Engineer: What is the target, and where does the binder sit?

Analyst: It is the PpiC domain of the foldase PrsA from Caldanaerobacter subterraneus subsp. tengcongensis. A 64-residue minibinder lies along an exposed strand and the surrounding loops. All structures and binding effects here come from computation rather than measurement.

Engineer: The target sequence is: FEVMRARHILVADEKTAEDIYQRLMKGEDFAALAKEYSIDTATKDNGGDLGEFPHGVMVPEFEEAAFSLKLGEISKPVKTQYGYHIIKSEG

The starting binder, our first parent sequence, is: SELIELYREFRRYLPNVPHVLIARLRDGRFYVMFRARGRQIVLTAPSPRSMVREIRRAARLARR

The predicted pose of the binder on its target:
């Protein structure tokens, strides 16, 4: 099974997600923004870390975006039933 | 793998929940996020066995 390593920032609304994406593109720290803005309490204090996860069994929108990223690439906001994710590929 | 086996256990206890995020965090914990009965639920646990217990508890609560 193919696995991916990534981190994410999860927020409730699109405007917040877009603002965070633009700030990341300007070089702001992913871990700092995750701690400040992410609503995923399980990961926000660890840089948004999701460690590793499998292909083929997860939320389709998240999976499609995550597995399309090049190493180190940051996604545009990804809408899922949980809100809006900003995903960074870690490998 | 442990993650695929955990997904199968999730399906077993929560068959009507169509989507889940399952991961193994760098600190070794297992992570499961899903939505049931209009609620966003996030579970973490140190082992596959303890995560299965958390999933079973969540499934009982979701049936109420």
């Amino acid at each position: 099974f193919e696995v991916m390593r990534a981190r994410h920032i999860l927020v409730a609304d699109e405007k917040t997600a877009e603002d965070i994406y633009q700030r990341l593109m300007k070089g702001e720290d992913f871990a700092a923004l995750a701690k400040e803005y992410s609503i995923d309490t399980a990961t926000k204090d660890n840089g948004g870390d999701l460690g590793e996860f499998p292909h083929g069994v997860m939320v389709p929108e998240f999976e499609e975006a995550a597995f399309s990223l090049k190493l180190g690439e940051i996604s545009k906001p990804v809408k899922t039933q949980y809100g809006y994710h900003i995903i960074k590929s870690e490998g | 793998s442990e993650l695929i086996e955990l997904y199968r256990e999730f399906r077993r206890y929560l068959p009507n929940v169509p989507h889940v995020l399952i991961a193994r965090l760098r600190d070794g914990r297992f992570y499961v996020m899903f939505r049931a009965r209009g609620r966003q639920i996030v579970l973490t646990a140190p082992s596959p066995r303890s995560m299965v217990r958390e999933i079973r508890r969540a499934a009982r609560l979701a049936r109420r």

Binder Leu21, on the first strand, rests against target Met58, Val59, Phe62 and Tyr82. Does the Leu21 to Tyr variant represent an improvement in binding?

Analyst: No, a predicted regression. The variant cannot be placed on the target reliably, so its contacts are unknown. The larger ring may fit poorly.

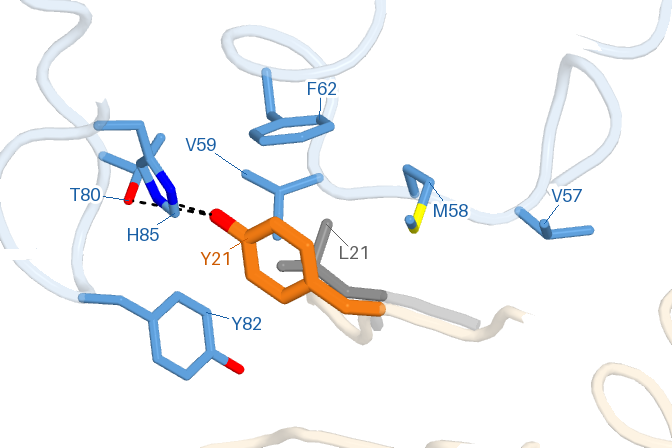
Leu21 to Tyr, with the old side chain gray, the new one orange, and target residues including Met58, Phe62 and Tyr82 blue. Throughout, dashed lines are the polar contacts of just the one model drawn; a bond that most other predictions lack is treated as absent in the text.

Engineer: On that strand, Arg24 forms a backbone hydrogen bond with target Glu52. Is binding stronger or weaker with Arg24 to Lys?

Analyst: Neither; it is predicted to be about equal, so the parent sequence stays. Lysine keeps the bond, which probably depends little on the side chain.

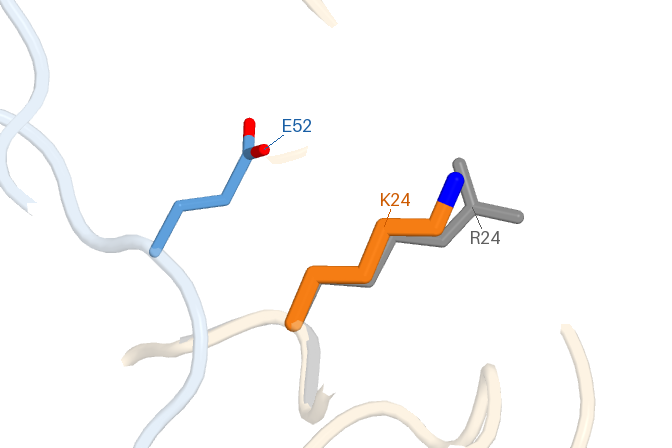
Arg24 to Lys, beside target Glu52.

Engineer: Gln40, on the binder's third strand, touches target Tyr82. How does Gln40 to Leu alter recognition?

Analyst: Predicted recognition is essentially unchanged, and the edit is set aside. Leucine still touches Tyr82. Binder His19 gains contacts with target Gln81 and Tyr82, perhaps offset by the binder losing hold of target Val59.

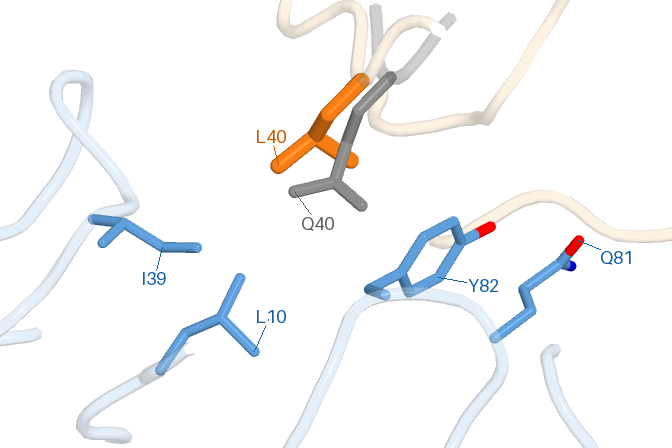
Gln40 to Leu, with target Ile39, Gln81 and Tyr82.

Engineer: Back to binder Leu21, among target Met58, Val59, Phe62 and Tyr82. Which direction does binding move with Leu21 to Met?

Analyst: Upward in the predictions, and this becomes the parent sequence. Methionine keeps those neighbours and reaches target His85. Binder Ile22 gains a backbone hydrogen bond with target Val57, and binder Ala23 meets target Phe53. A longer, flexible side chain may fill the pocket while letting the strand settle closer.

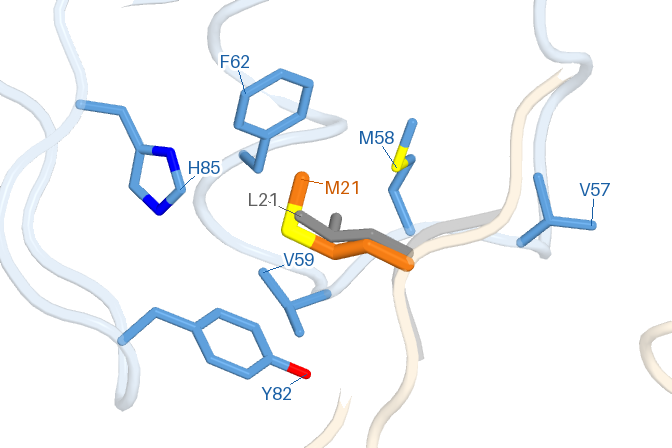
Leu21 to Met, among target Met58, Phe62, Tyr82 and His85.

Engineer: With Met21 filling that pocket as far as target His85, does Met21 to Ile make the binder stickier?

Analyst: No, it is modelled as less sticky. Isoleucine loses His85, and the new contacts of binder Ile22 and Ala23 disappear. Its shorter, branched shape probably seats the strand less well.

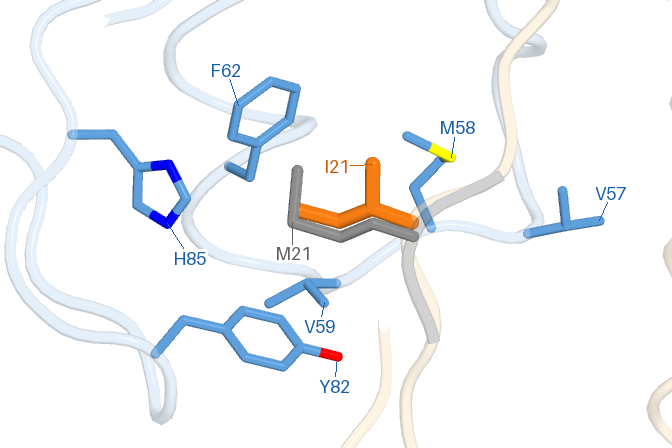
Met21 to Ile, among target Val57, Phe62 and His85.

Engineer: Arg35, on the binder's second strand, lies against target Gln81 and Tyr82. Would Arg35 to Trp make a poorer binder?

Analyst: Yes, a far poorer one is predicted. Tryptophan touches only Tyr82, which loses its contact with binder Gln40, and binder Leu3 leaves target Phe53. The bulky ring may disturb how the binder sits.

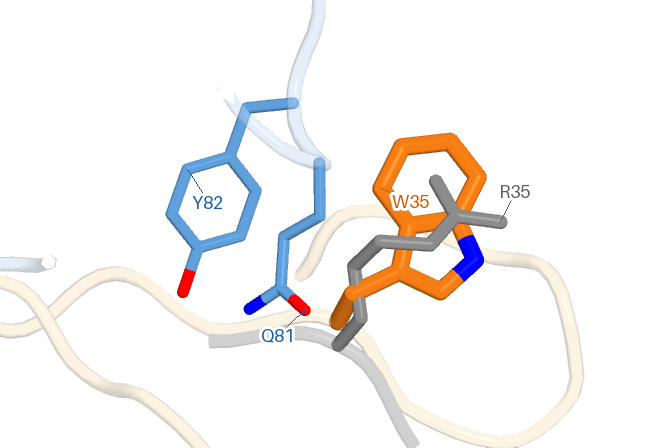
Arg35 to Trp, beside target Gln81 and Tyr82.

Engineer: Ile4, in the binder's first helix, contacts target Pro54. Is Ile4 to Glu an improvement?

Analyst: No, a large computed regression. Glutamate touches target Phe1 instead, and binder Leu3 again loses target Phe53. A charged group is probably a poor partner for proline's nonpolar ring.

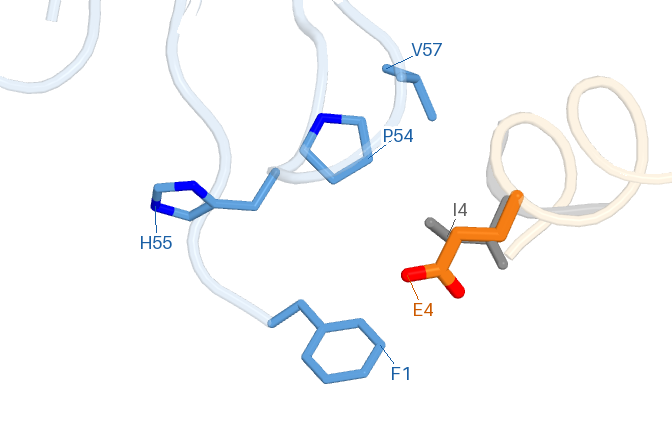
Ile4 to Glu, with target Phe1, Pro54 and Val57.

Engineer: Binder Gln40 still touches target Tyr82. With Met21 in the parent sequence, does Gln40 to Leu make binding stronger or weaker?

Analyst: Stronger, by prediction, and the edit is carried forward. Leucine now spans target Ile39 and Tyr82, while binder Arg35 hydrogen-bonds to the backbone of target Gln81. The same edit missed Ile39 earlier, so Met21 may position the binder to let leucine reach this nonpolar surface.

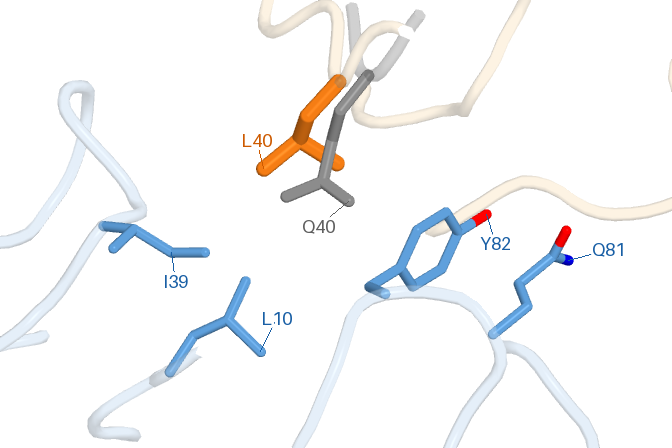
Gln40 to Leu, with target Leu10, Ile39 and Tyr82.

Engineer: Binder Arg35 has that hydrogen bond and leans on target Tyr82. How does Arg35 to Ala alter recognition?

Analyst: Modelled recognition is about the same, so arginine stays. Alanine loses the bond but still touches Tyr82, suggesting that the long side chain adds little.

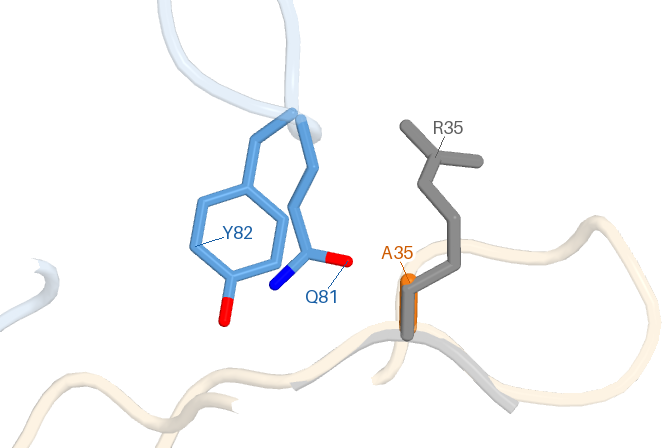
Arg35 to Ala, beside target Gln81 and Tyr82.

Engineer: Leu3, in the binder's first helix, sits against target Pro54. Which way does binding move with Leu3 to Arg?

Analyst: Sharply downward, as computed. Arginine keeps Pro54 and forms a salt bridge and a hydrogen bond with target Glu52. However, binder Tyr7 and Ala23 lose target Val57 and Phe53, respectively. Polar bonds must compete with water, and probably cannot repay the lost packing.

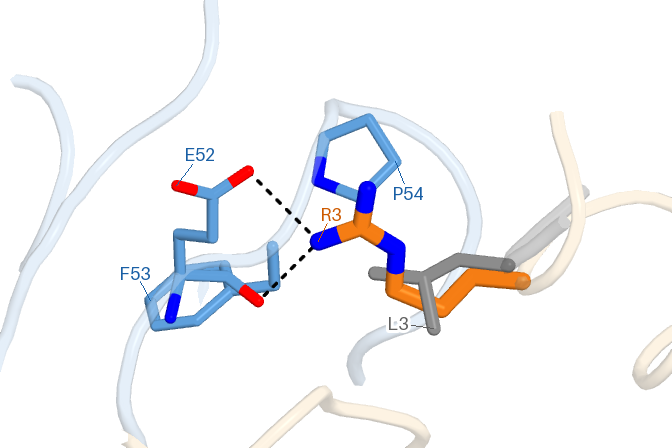
Leu3 to Arg, with target Glu52, Phe53 and Pro54.

Engineer: His19, in a binder loop, touches target Val59, Pro60 and Gln81, and its backbone hydrogen-bonds to target Tyr82. Does His19 to Asp make the binder stickier?

Analyst: Yes, it is expected to be stickier, and this variant becomes the parent sequence. Aspartate gives up Pro60, keeps the rest and adds a hydrogen bond to Gln81. Its short carboxylate side chain plausibly suits the glutamine amide.

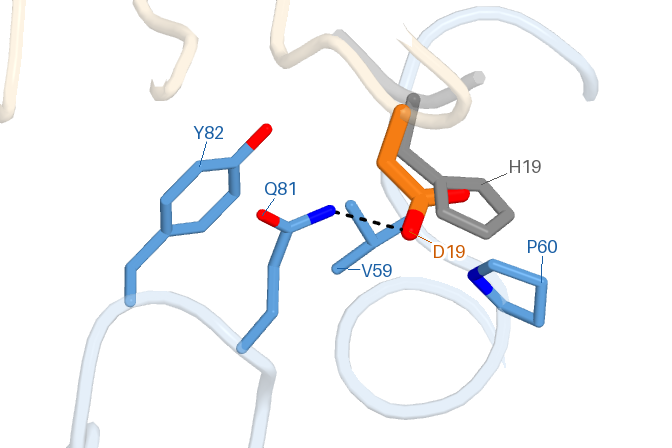
His19 to Asp, with target Val59, Pro60, Gln81 and Tyr82.

Engineer: Binder Met21 still contacts target Met58, Val59, Phe62, Tyr82 and His85. Suppose Met21 to Leu were present alongside Asp19 and Leu40. Would the binder be poorer?

Analyst: Yes, far poorer in the predictions. Leucine loses His85, and binder Asp19 no longer packs against target Gln81, although binder Val20 gains a backbone bond with target Val59. The other edits apparently cannot substitute for methionine's fit.

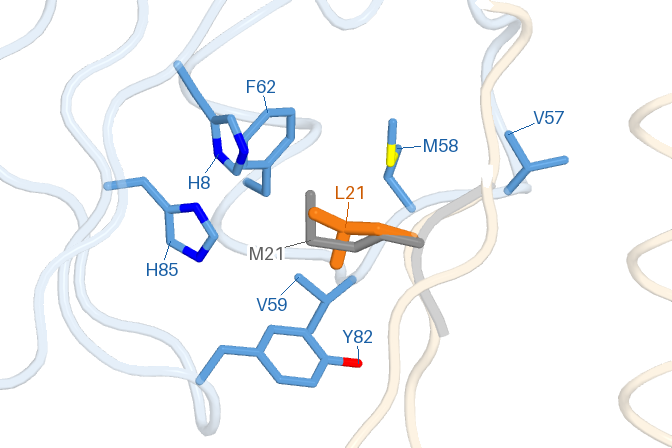
Met21 to Leu, among target Val59, Phe62 and His85.

Engineer: Starting from methionine in the same pocket, does Met21 to Tyr improve binding?

Analyst: No, a large regression is predicted. Tyrosine keeps all of methionine's neighbours and hydrogen-bonds to target Thr80 and His85, but binder Ile22 loses its backbone bond and packing with target Val57. Reaching His85 seems insufficient when a rigid ring displaces the strand.

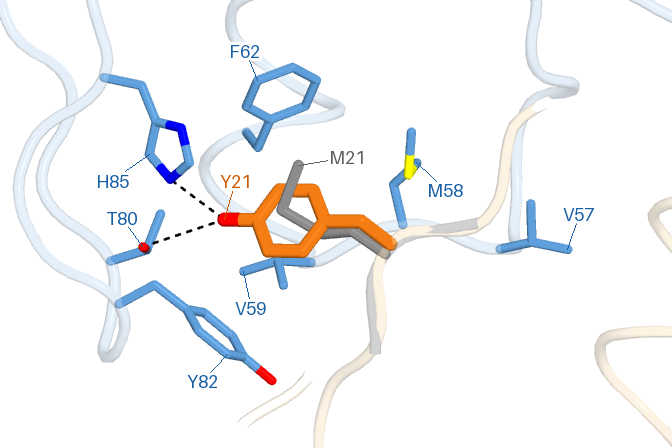
Met21 to Tyr, among target Val57, Thr80 and His85.

Engineer: Arg26, in a binder loop, meets target Asp49 through packing, a backbone hydrogen bond and a salt bridge. Is binding stronger or weaker with Arg26 to Lys?

Analyst: Neither; computed binding is about equal, and the parent sequence stands. Lysine loses only the salt bridge, which therefore seems to contribute little.

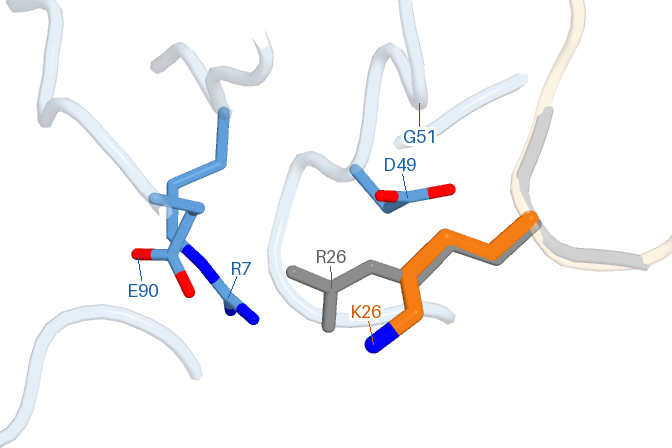
Arg26 to Lys, near target Asp49 and Glu90.

Engineer: Binder Arg35 now hydrogen-bonds to the backbones of target Gln81 and Tyr82 and rests on the latter. How does Arg35 to Glu alter recognition?

Analyst: Predicted recognition is about unchanged, so the edit is not kept. Glutamate loses those bonds but still touches Tyr82. Taken with alanine and tryptophan, this suggests that avoiding a bulky ring matters more here than charge.

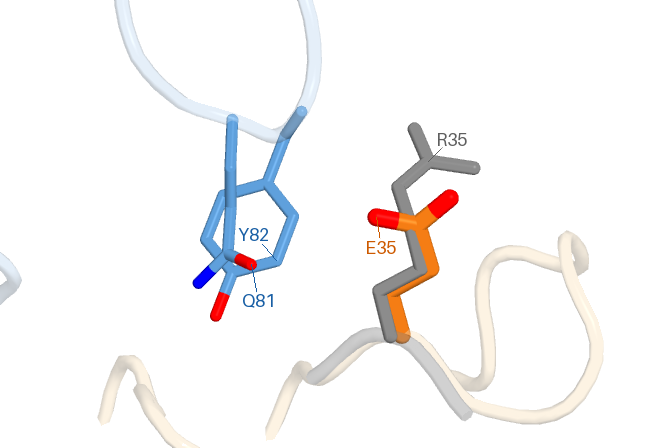
Arg35 to Glu, beside target Gln81 and Tyr82.

Engineer: Which design is best overall?

Analyst: The one combining Leu21 to Met, Gln40 to Leu and His19 to Asp. It is predicted to bind far better than the start, with a confidently modelled interface. Its sequence is: SELIELYREFRRYLPNVPDVMIARLRDGRFYVMFRARGRLIVLTAPSPRSMVREIRRAARLARR

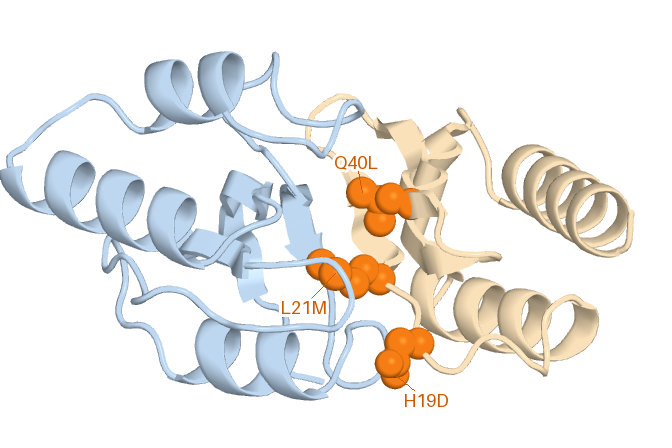
The final complex, with the target pale blue, the binder pale orange, and binder Asp19, Met21 and Leu40 as orange spheres.

Engineer: What does this target want from a binder?

Analyst: The predictions favor a strand whose residues 22 and 24 pair with the backbone of target Val57 and Glu52, anchored by a slender, flexible methionine at 21. Around it, they favor aspartate at 19 for target Gln81 and, given that methionine, leucine at 40 for target Ile39 and Tyr82. Nonpolar side chains at binder positions 3 and 4 cover the patch around target Pro54. Binder Leu25, Tyr31 and Met33 also line the interface, though no variant tests them.

The predictions tolerate lysine at binder positions 24 and 26, and alanine or glutamate at 35. They disfavor leucine, isoleucine or tyrosine at 21, tryptophan at 35, and the charges tried at 3 and 4. Extra polar bonds appear to be a poor trade when they cost strand pairing or nonpolar packing.